Sequence changes in a minibinder against Geomonas hemerythrin

Target, hemerythrin from Geomonas: MSIVFDENLRLGHPGIDRQHQEMLEQINKLSEKLTEGADDIEVRDVLDFLYAYANKHFFEEEKLMQSCNYYGLYKQQKAHAQFKQETQDLQQMLRKKRSSLDLAHQVETSLFKYFIEHIDGLDREFADYLKMNNLQAFKITAPGAPLKP

Starting binder: QRFRDAFDALFAFQDNPELQAAVSSEASWRALDELFEVLKDPGATSPETRDEAVERFLDAVEEDLRRR

Backbone model:
Amino acid sequence: MSIVFDENLRLGHPGIDRQHQEMLEQINKLSEKLTEGADDIEVRDVLDFLYAYANKHFFEEEKLMQSCNYYGLYKQQKAHAQFKQETQDLQQMLRKKRSSLDLAHQVETSLFKYFIEHIDGLDREFADYLKMNNLQAFKITAPGAPLKP
Amino acid sequence: QRFRDAFDALFAFQDNPELQAAVSSEASWRALDELFEVLKDPGATSPETRDEAVERFLDAVEEDLRRR
Repeated sequence: MSIVFDENLRLGHPGIDRQHQEMLEQINKLSEKLTEGADDIEVRDVLDFLYAYANKHFFEEEKLMQSCNYYGLYKQQKAHAQFKQETQDLQQMLRKKRSSLDLAHQVETSLFKYFIEHIDGLDREFADYLKMNNLQAFKITAPGAPLKP
Repeated sequence: QRFRDAFDALFAFQDNPELQAAVSSEASWRALDELFEVLKDPGATSPETRDEAVERFLDAVEEDLRRR
């Protein structure tokens, strides 16, 4: 299973959109590796990268929310913790040698679902807040980081 | 095996909110971004390049912590 990052997922903040695109690319890569029957080392490396990148993304996003006194920060933090937990659950399933089918089903039913619903829910709400308050120029990424097309 | 040590170091850093908040220099942000690029595609970089990226990140973090 894979999901294309398209205009329906864009929130209109280049830094946030770039990081969302990267995360979706990694979830797609994880799903493809599981479906292809890649060895556990390849799966673990993708999964561990996704976990680390999600932590980076959530930290930077929450930092932006704090800097603009966003009222929805607490709800965002709870949602981010849920996504991290789902990723950690997958890491544990892999360590316990669960089948690629079990992991692929979990990626589809939990990880993709949580990610897409989070973008269209709480993240869109934040992006709308930034637009309404003329805060779209606030940057999420470090200086000099390339933007993805 | 050094590749897994890089993830362990990164996870330890990320599990420490006070440490993450203290790391504020452009050099540290740049080194972190470089580390992520190296970890994203392990087959595209040599073990030595990965080790160097980890060392640059850890050095930048230490320098940030030494500052007053």

All structures were modelled, and whether a change strengthened, weakened or preserved binding was judged by computation rather than measured.

1. F11E+E26D. Binder F11, in helix 1, lay against target D48, Y51 and A52, while E26, in helix 3, grazed target P143. In predicted binding, the mutant was neither a gain nor a loss, and the parent sequence was retained. D26 rested on P143, E11 found no steady partner, and binder Q14 lost its hydrogen bond to target N55. The ring at position 11 appeared dispensable, unless D26 compensated.

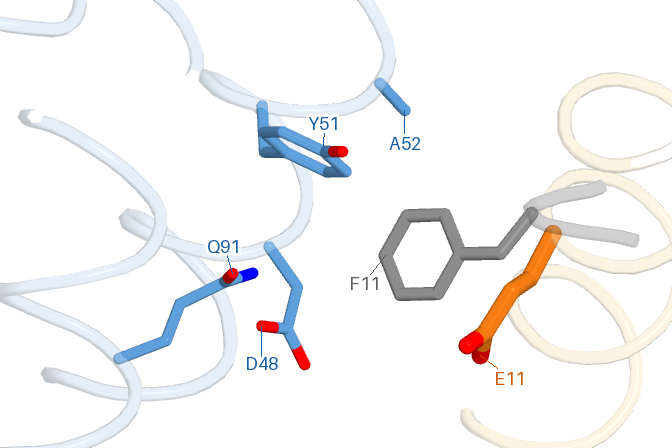
F11E beside target D48, Y51 and A52, with the old side chain gray, the new one orange and target residues blue. Throughout, dashed lines are the polar contacts of just the one model drawn; only those that persist from model to model count as bonds in the text.

2. F11V+Q14N+D15E. Near F11, binder Q14 touched target A52 and N55, hydrogen-bonding to the A52 backbone and to N55; D15 had no steady contact. The computed effect on binding was unfavorable. Neither V11 nor E15 engaged the target, and N14 touched target Y51, A52 and N55 without either hydrogen bond. Since mutant 1 had tolerated losing F11, the shorter reach of asparagine was the likelier cause.

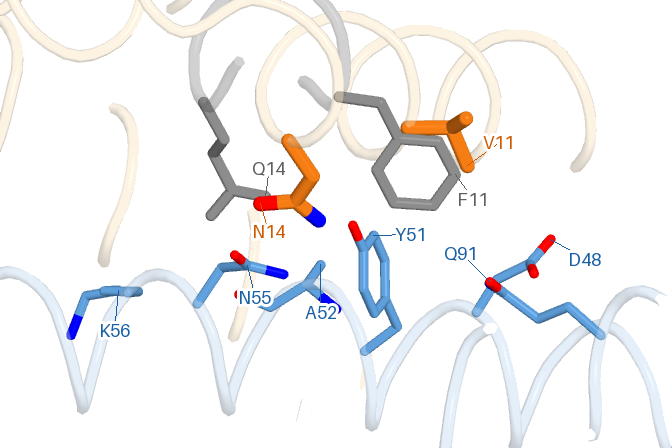
Q14N and F11V with target D48, Y51, A52 and N55.

3. F7N+Q20F+K40R. Binder F7 (helix 1) rested on target D48 and F49, and Q20 (helix 2) on target F59. K40 (helix 3) touched target F49 and formed a salt bridge with target E22. The mutant was expected to bind more weakly than the parent sequence. The binder shifted, and N7 and F20 made no steady contact. R40 bridged to both E22 and E25 of the target, but the packing lost elsewhere probably outweighed this.

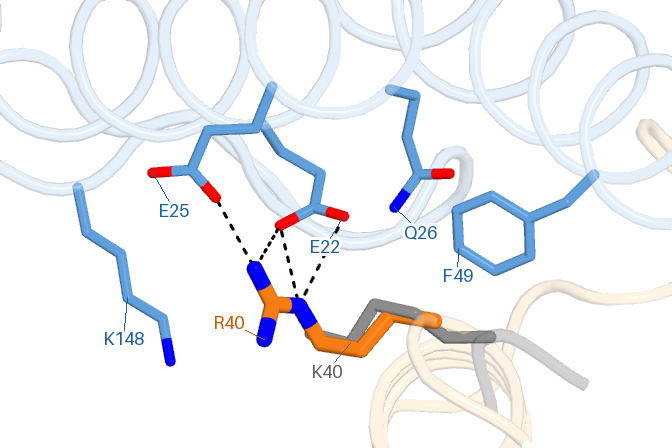
K40R with target E22, E25, Q26 and F49.

4. L19R+W29E. Binder L19, in helix 2, had no steady contact, and W29, in helix 3, lay against target A142 and P143. Together, the changes improved predicted affinity, and this mutant became the parent sequence. Neither new side chain held onto the target, although binder L32 now met target K56. Replacing exposed hydrophobic groups with charged ones may have suited the binder's surface, but the contacts offered little explanation.

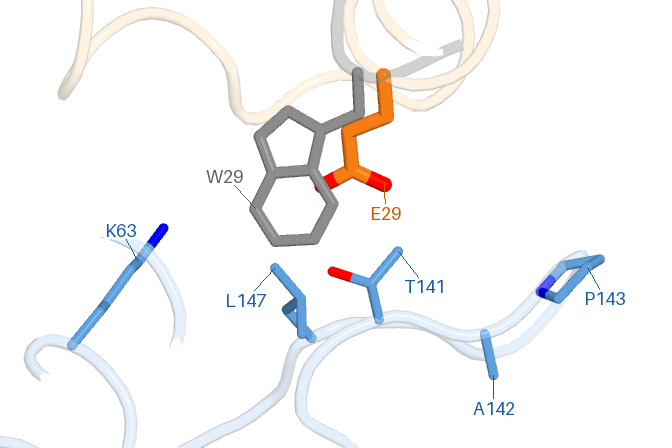
W29E with target T141, A142 and P143.

5. F3H+Q14W+L39F. Binder F3 (helix 1) touched target D45, Q14 hydrogen-bonded to target A52 and N55, and L39 (helix 3) leaned on target F49. The calculation suggested much poorer binding. H3 lost D45, W14 lay across target N55, K56 and F59 without the hydrogen bonds, and F39 stayed on F49. Large rings may have fitted badly where a slender amide and a leucine had served, though no change was tested alone.

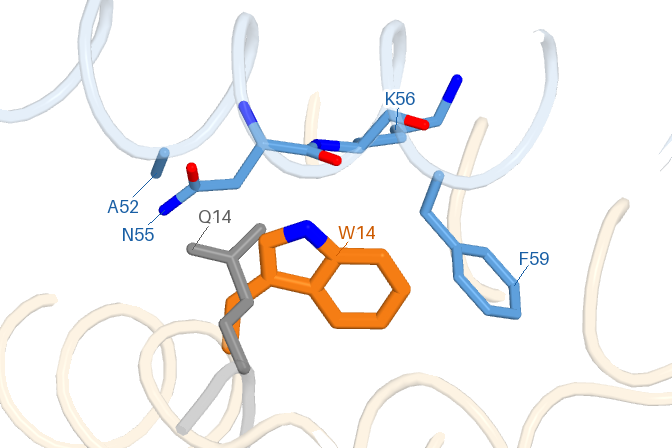
Q14W with target A52, N55, K56 and F59.

6. F11G+F36L. Binder F11 covered target D48, Y51 and A52, and F36, in helix 3, sat among target F49, A52, Y53 and K56. In the model, the changes left the binder worse at binding. G11 made no steady contact, L36 failed to reach Y53, and binder L39 came away from F49. Leucine probably underfilled this aromatic patch, and glycine may also have loosened helix 1.

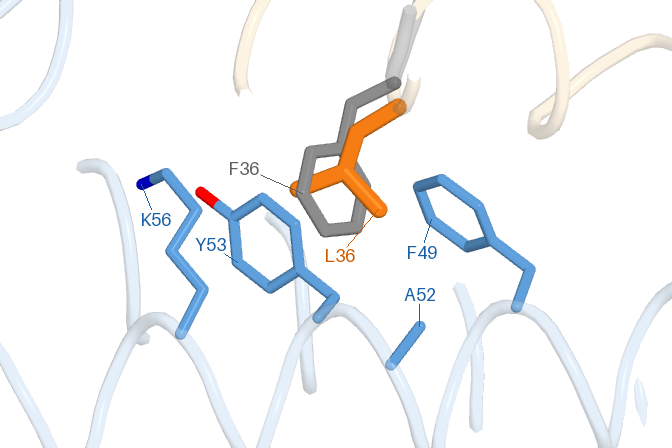
F36L with target F49, A52, Y53 and K56.

7. F3K+F11H. Both changes replaced phenylalanines in binder helix 1, one on target D45 and the other on target D48, Y51 and A52. In terms of predicted binding, the mutant was level with the parent sequence, which was kept. K3 formed a salt bridge with D45, and H11 retained D48 and Y51, while binder Q14 again lost its bond to target N55. Both positions seemed able to accept suitable polar residues.

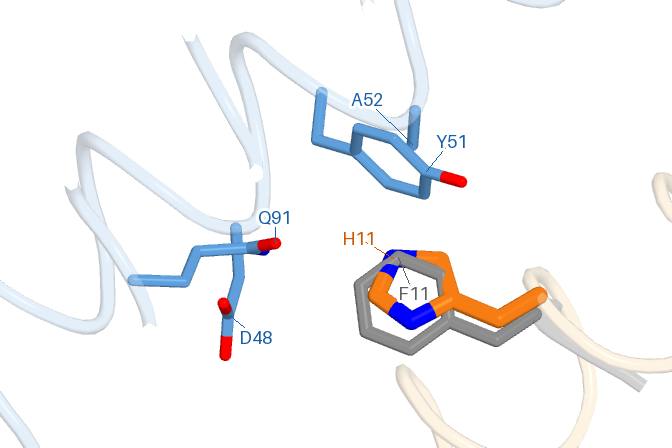
F11H with target D48, Y51 and A52.

8. F3E+Q14H. Binder F3 rested on target D45, and Q14 bonded to target N55 and the A52 backbone. When the pair was evaluated, the prediction for binding was unfavorable. E3 placed a negative charge beside D45, where lysine had been tolerated, so repulsion was a plausible cause. H14 kept the backbone bond but lost the one to N55, a loss that mutants 1 and 7 had absorbed.

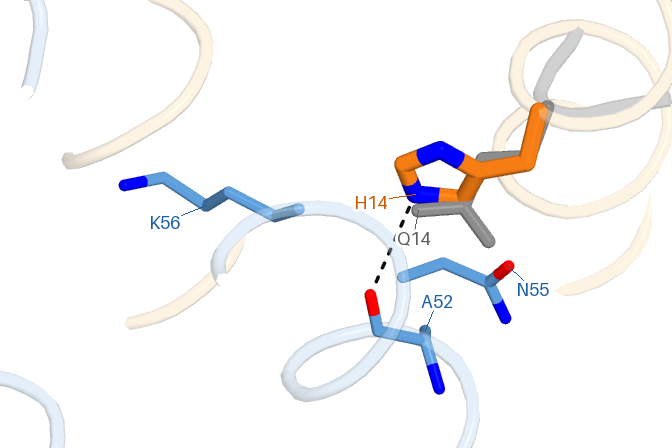
Q14H with target A52, N55 and K56.

9. Q20W+L39Y. Binder Q20 touched target F59, and L39 touched target F49. This mutant was predicted to bind far more weakly than the parent sequence. W20 reached target K56 as well as F59, and Y39 remained on F49, but the binder shifted and its L10 left target A52. The added bulk may have displaced the helices; as in mutant 5, an aromatic residue at position 39 accompanied a large predicted loss.

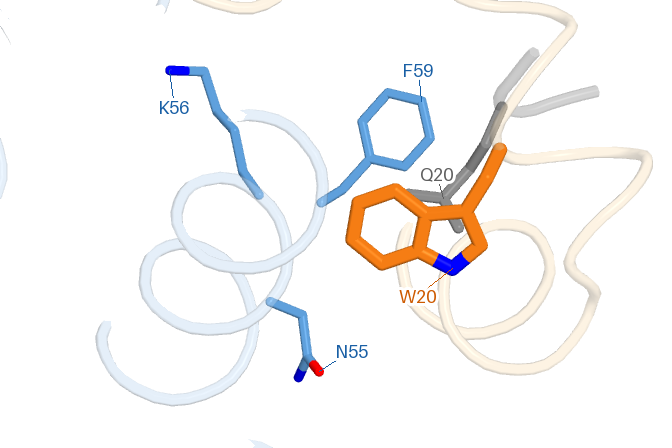
Q20W with target N55, K56 and F59.

10. F3L+L32E. Binder F3 lay against target D45, and L32, in helix 3, against target K56. Introduced together, the changes raised computed affinity, giving a new parent sequence. L3 preserved the D45 contact. E32 still lay along K56 and added a salt bridge to it, despite the like charge of target E60 nearby. That pairing was the most evident source of the gain, although F3L may have contributed.

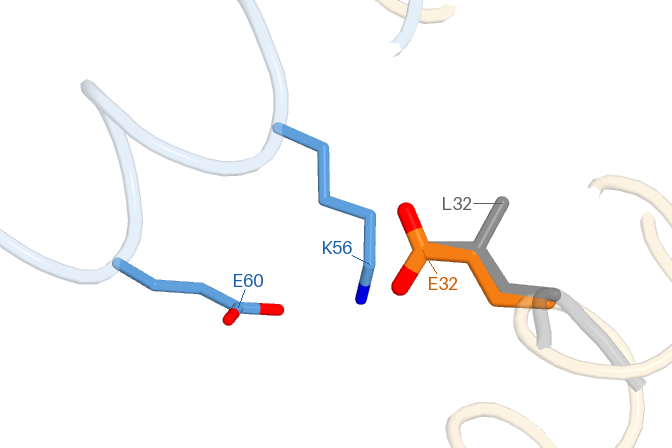
L32E with target K56 and E60.

11. F7L+Q20M. Binder F7 spanned target D48 and F49, and Q20 rested on target F59. Modelling suggested far poorer binding. The binder moved on the target; M20 kept F59, but L7 touched only D48. As with mutant 3, which altered the same positions, losing the aromatic contact between F7 and F49 was a likely cause, though position 20 could not be excluded.

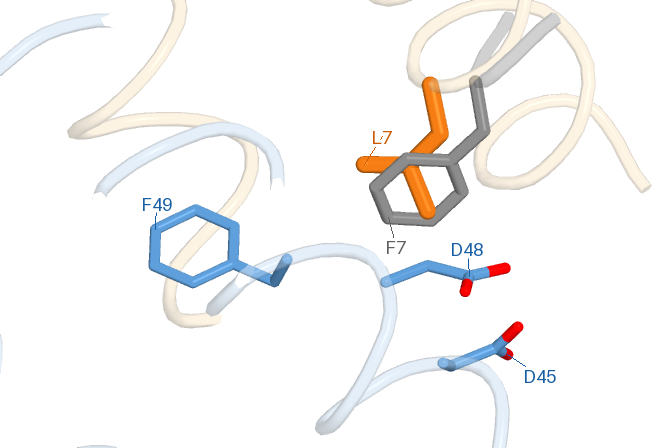
F7L with target D45, D48 and F49.

12. L10K+A21P+E32N. Binder L10 (helix 1) touched target A52, A21 (helix 2) brushed target F59, and E32 paired with target K56. In the model, the mutant appeared much worse at binding. No reliable pose emerged, so new contacts could not be assigned. Each change was potentially disruptive: lysine brought charge to a nonpolar contact, proline could distort a helix, and asparagine could not form the salt bridge.

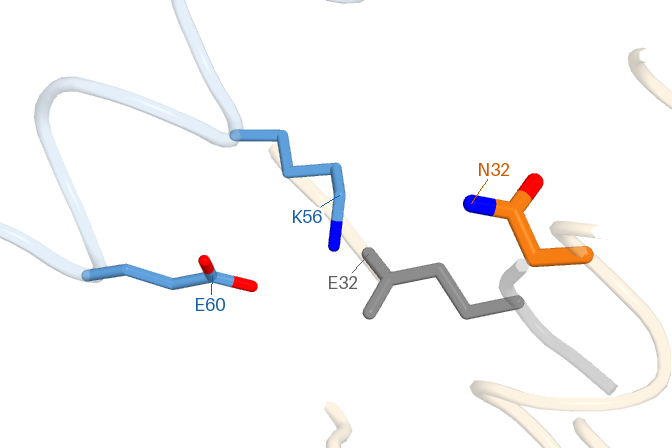
E32N with target K56 and E60, the mutant laid onto the earlier design's pose.

13. Q1G+S24D+A27E. None of these binder residues had a steady target contact: Q1 lay at the N-terminus, S24 in a loop and A27 in helix 3. In predicted binding, the mutant was an improvement, and it became the parent sequence. G1 and E27 remained free, and D24 only skimmed target K63. Attraction to that lysine, or acidic residues stabilizing the start of helix 3, may have helped, but the contacts did not settle the matter.

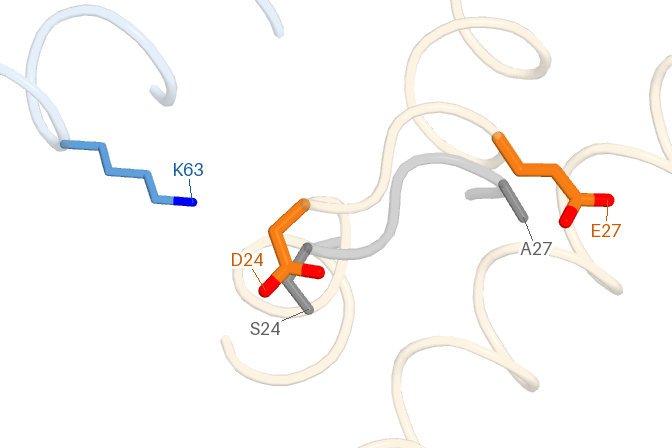
S24D and A27E with target K63.

14. F7H+V23L. Binder F7 lay on target D48 and F49, while V23, in a loop, grazed target K63. The computed verdict on binding was strongly unfavorable. L23 touched K63 just as lightly, whereas H7 kept D48 but lost F49. The smaller, more polar imidazole was presumably a poor substitute for a phenyl ring here.

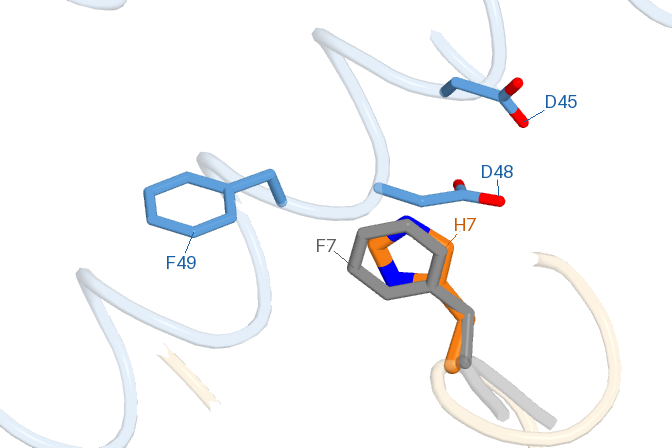
F7H with target D45, D48 and F49, the old binder laid onto the new pose.

15. F7L+K40H. Binder F7 contacted target D48 and F49. K40 touched F49, formed a salt bridge with target E22 and hydrogen-bonded through its backbone to target K29. The mutant was expected to bind much more weakly than the parent sequence. This time L7 kept F49 but lost D48, suggesting that leucine could not span both. H40 still touched F49 and hydrogen-bonded to E22, but the salt bridge and K29 bond were gone, which probably added to the cost.

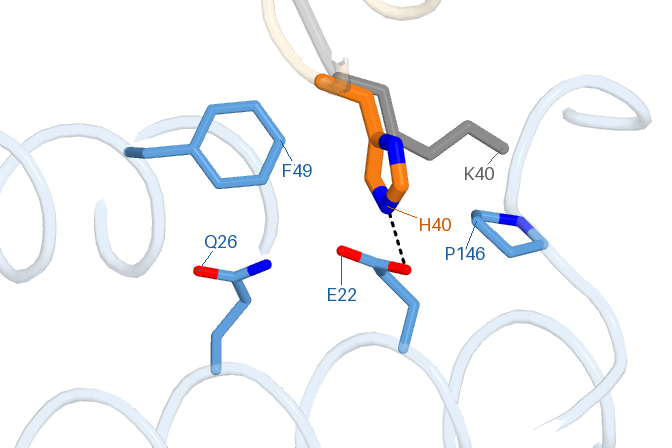
K40H with target E22, Q26 and F49, the old binder laid onto the new pose.

16. F11W+Q14E. Binder F11 rested on target D48, Y51 and A52, and Q14 hydrogen-bonded to target A52 and N55. The changes severely compromised predicted affinity. W11 kept D48 and Y51, while E14 lost both hydrogen bonds and touched only target K56. Glutamate cannot donate a hydrogen bond to a backbone carbonyl as glutamine can, which made Q14E the likelier cause, although the bulk of W11 may also have mattered.

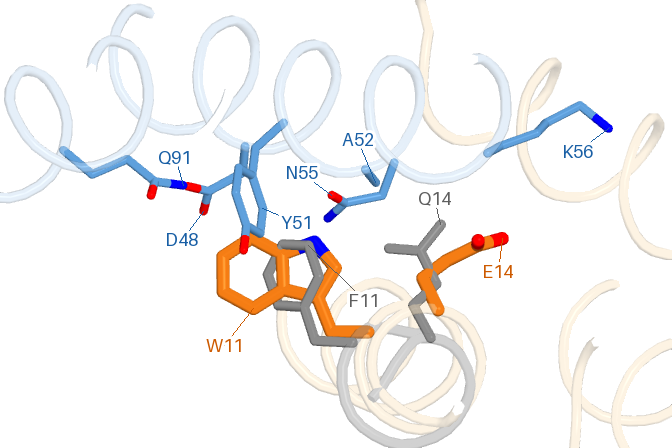
Q14E and F11W with target D48, Y51, A52, N55 and K56.

The best design was mutant 13, which carried Q1G+F3L+L19R+S24D+A27E+W29E+L32E. It had a confidently modelled interface and was predicted to bind far better than the starting binder.

Final binder: GRLRDAFDALFAFQDNPERQAAVDSEESERAEDELFEVLKDPGATSPETRDEAVERFLDAVEEDLRRR

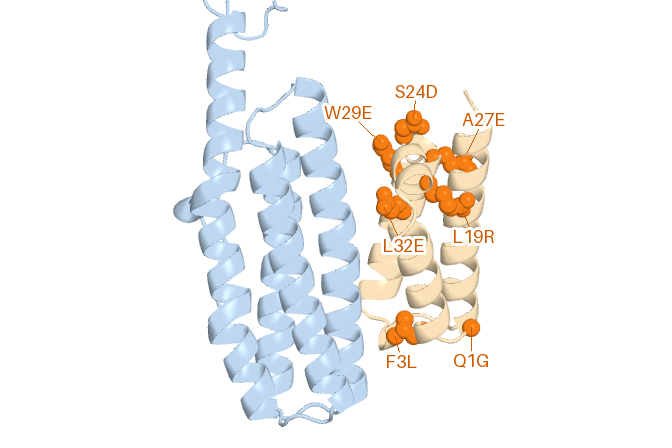
The whole final complex, with the target pale blue, the binder pale orange and side chains differing from the start as orange spheres.

The predictions favored a nonpolar center around target F49, A52 and Y53, supplied by phenylalanines at binder positions 7 and 36 and leucines at 10 and 39. Around it they favored glutamine at 14 for the target's A52 backbone and N55, glutamine at 20 against target F59, acidic residues at 32 and 33 for target K56, and lysine at 40 for target E22. Binder positions 3 and 11 were more forgiving, and charged residues were favored at the peripheral positions 19, 24, 27 and 29.

Every mutant that replaced F7, Q14 or Q20 was predicted to bind worse. The predictions also argued against a smaller residue at 36, an aromatic one at 39, an acid facing target D45, and proline in helix 2. Because changes always came in groups, these preferences remained inferences, best supported where they recurred, as at positions 7 and 14.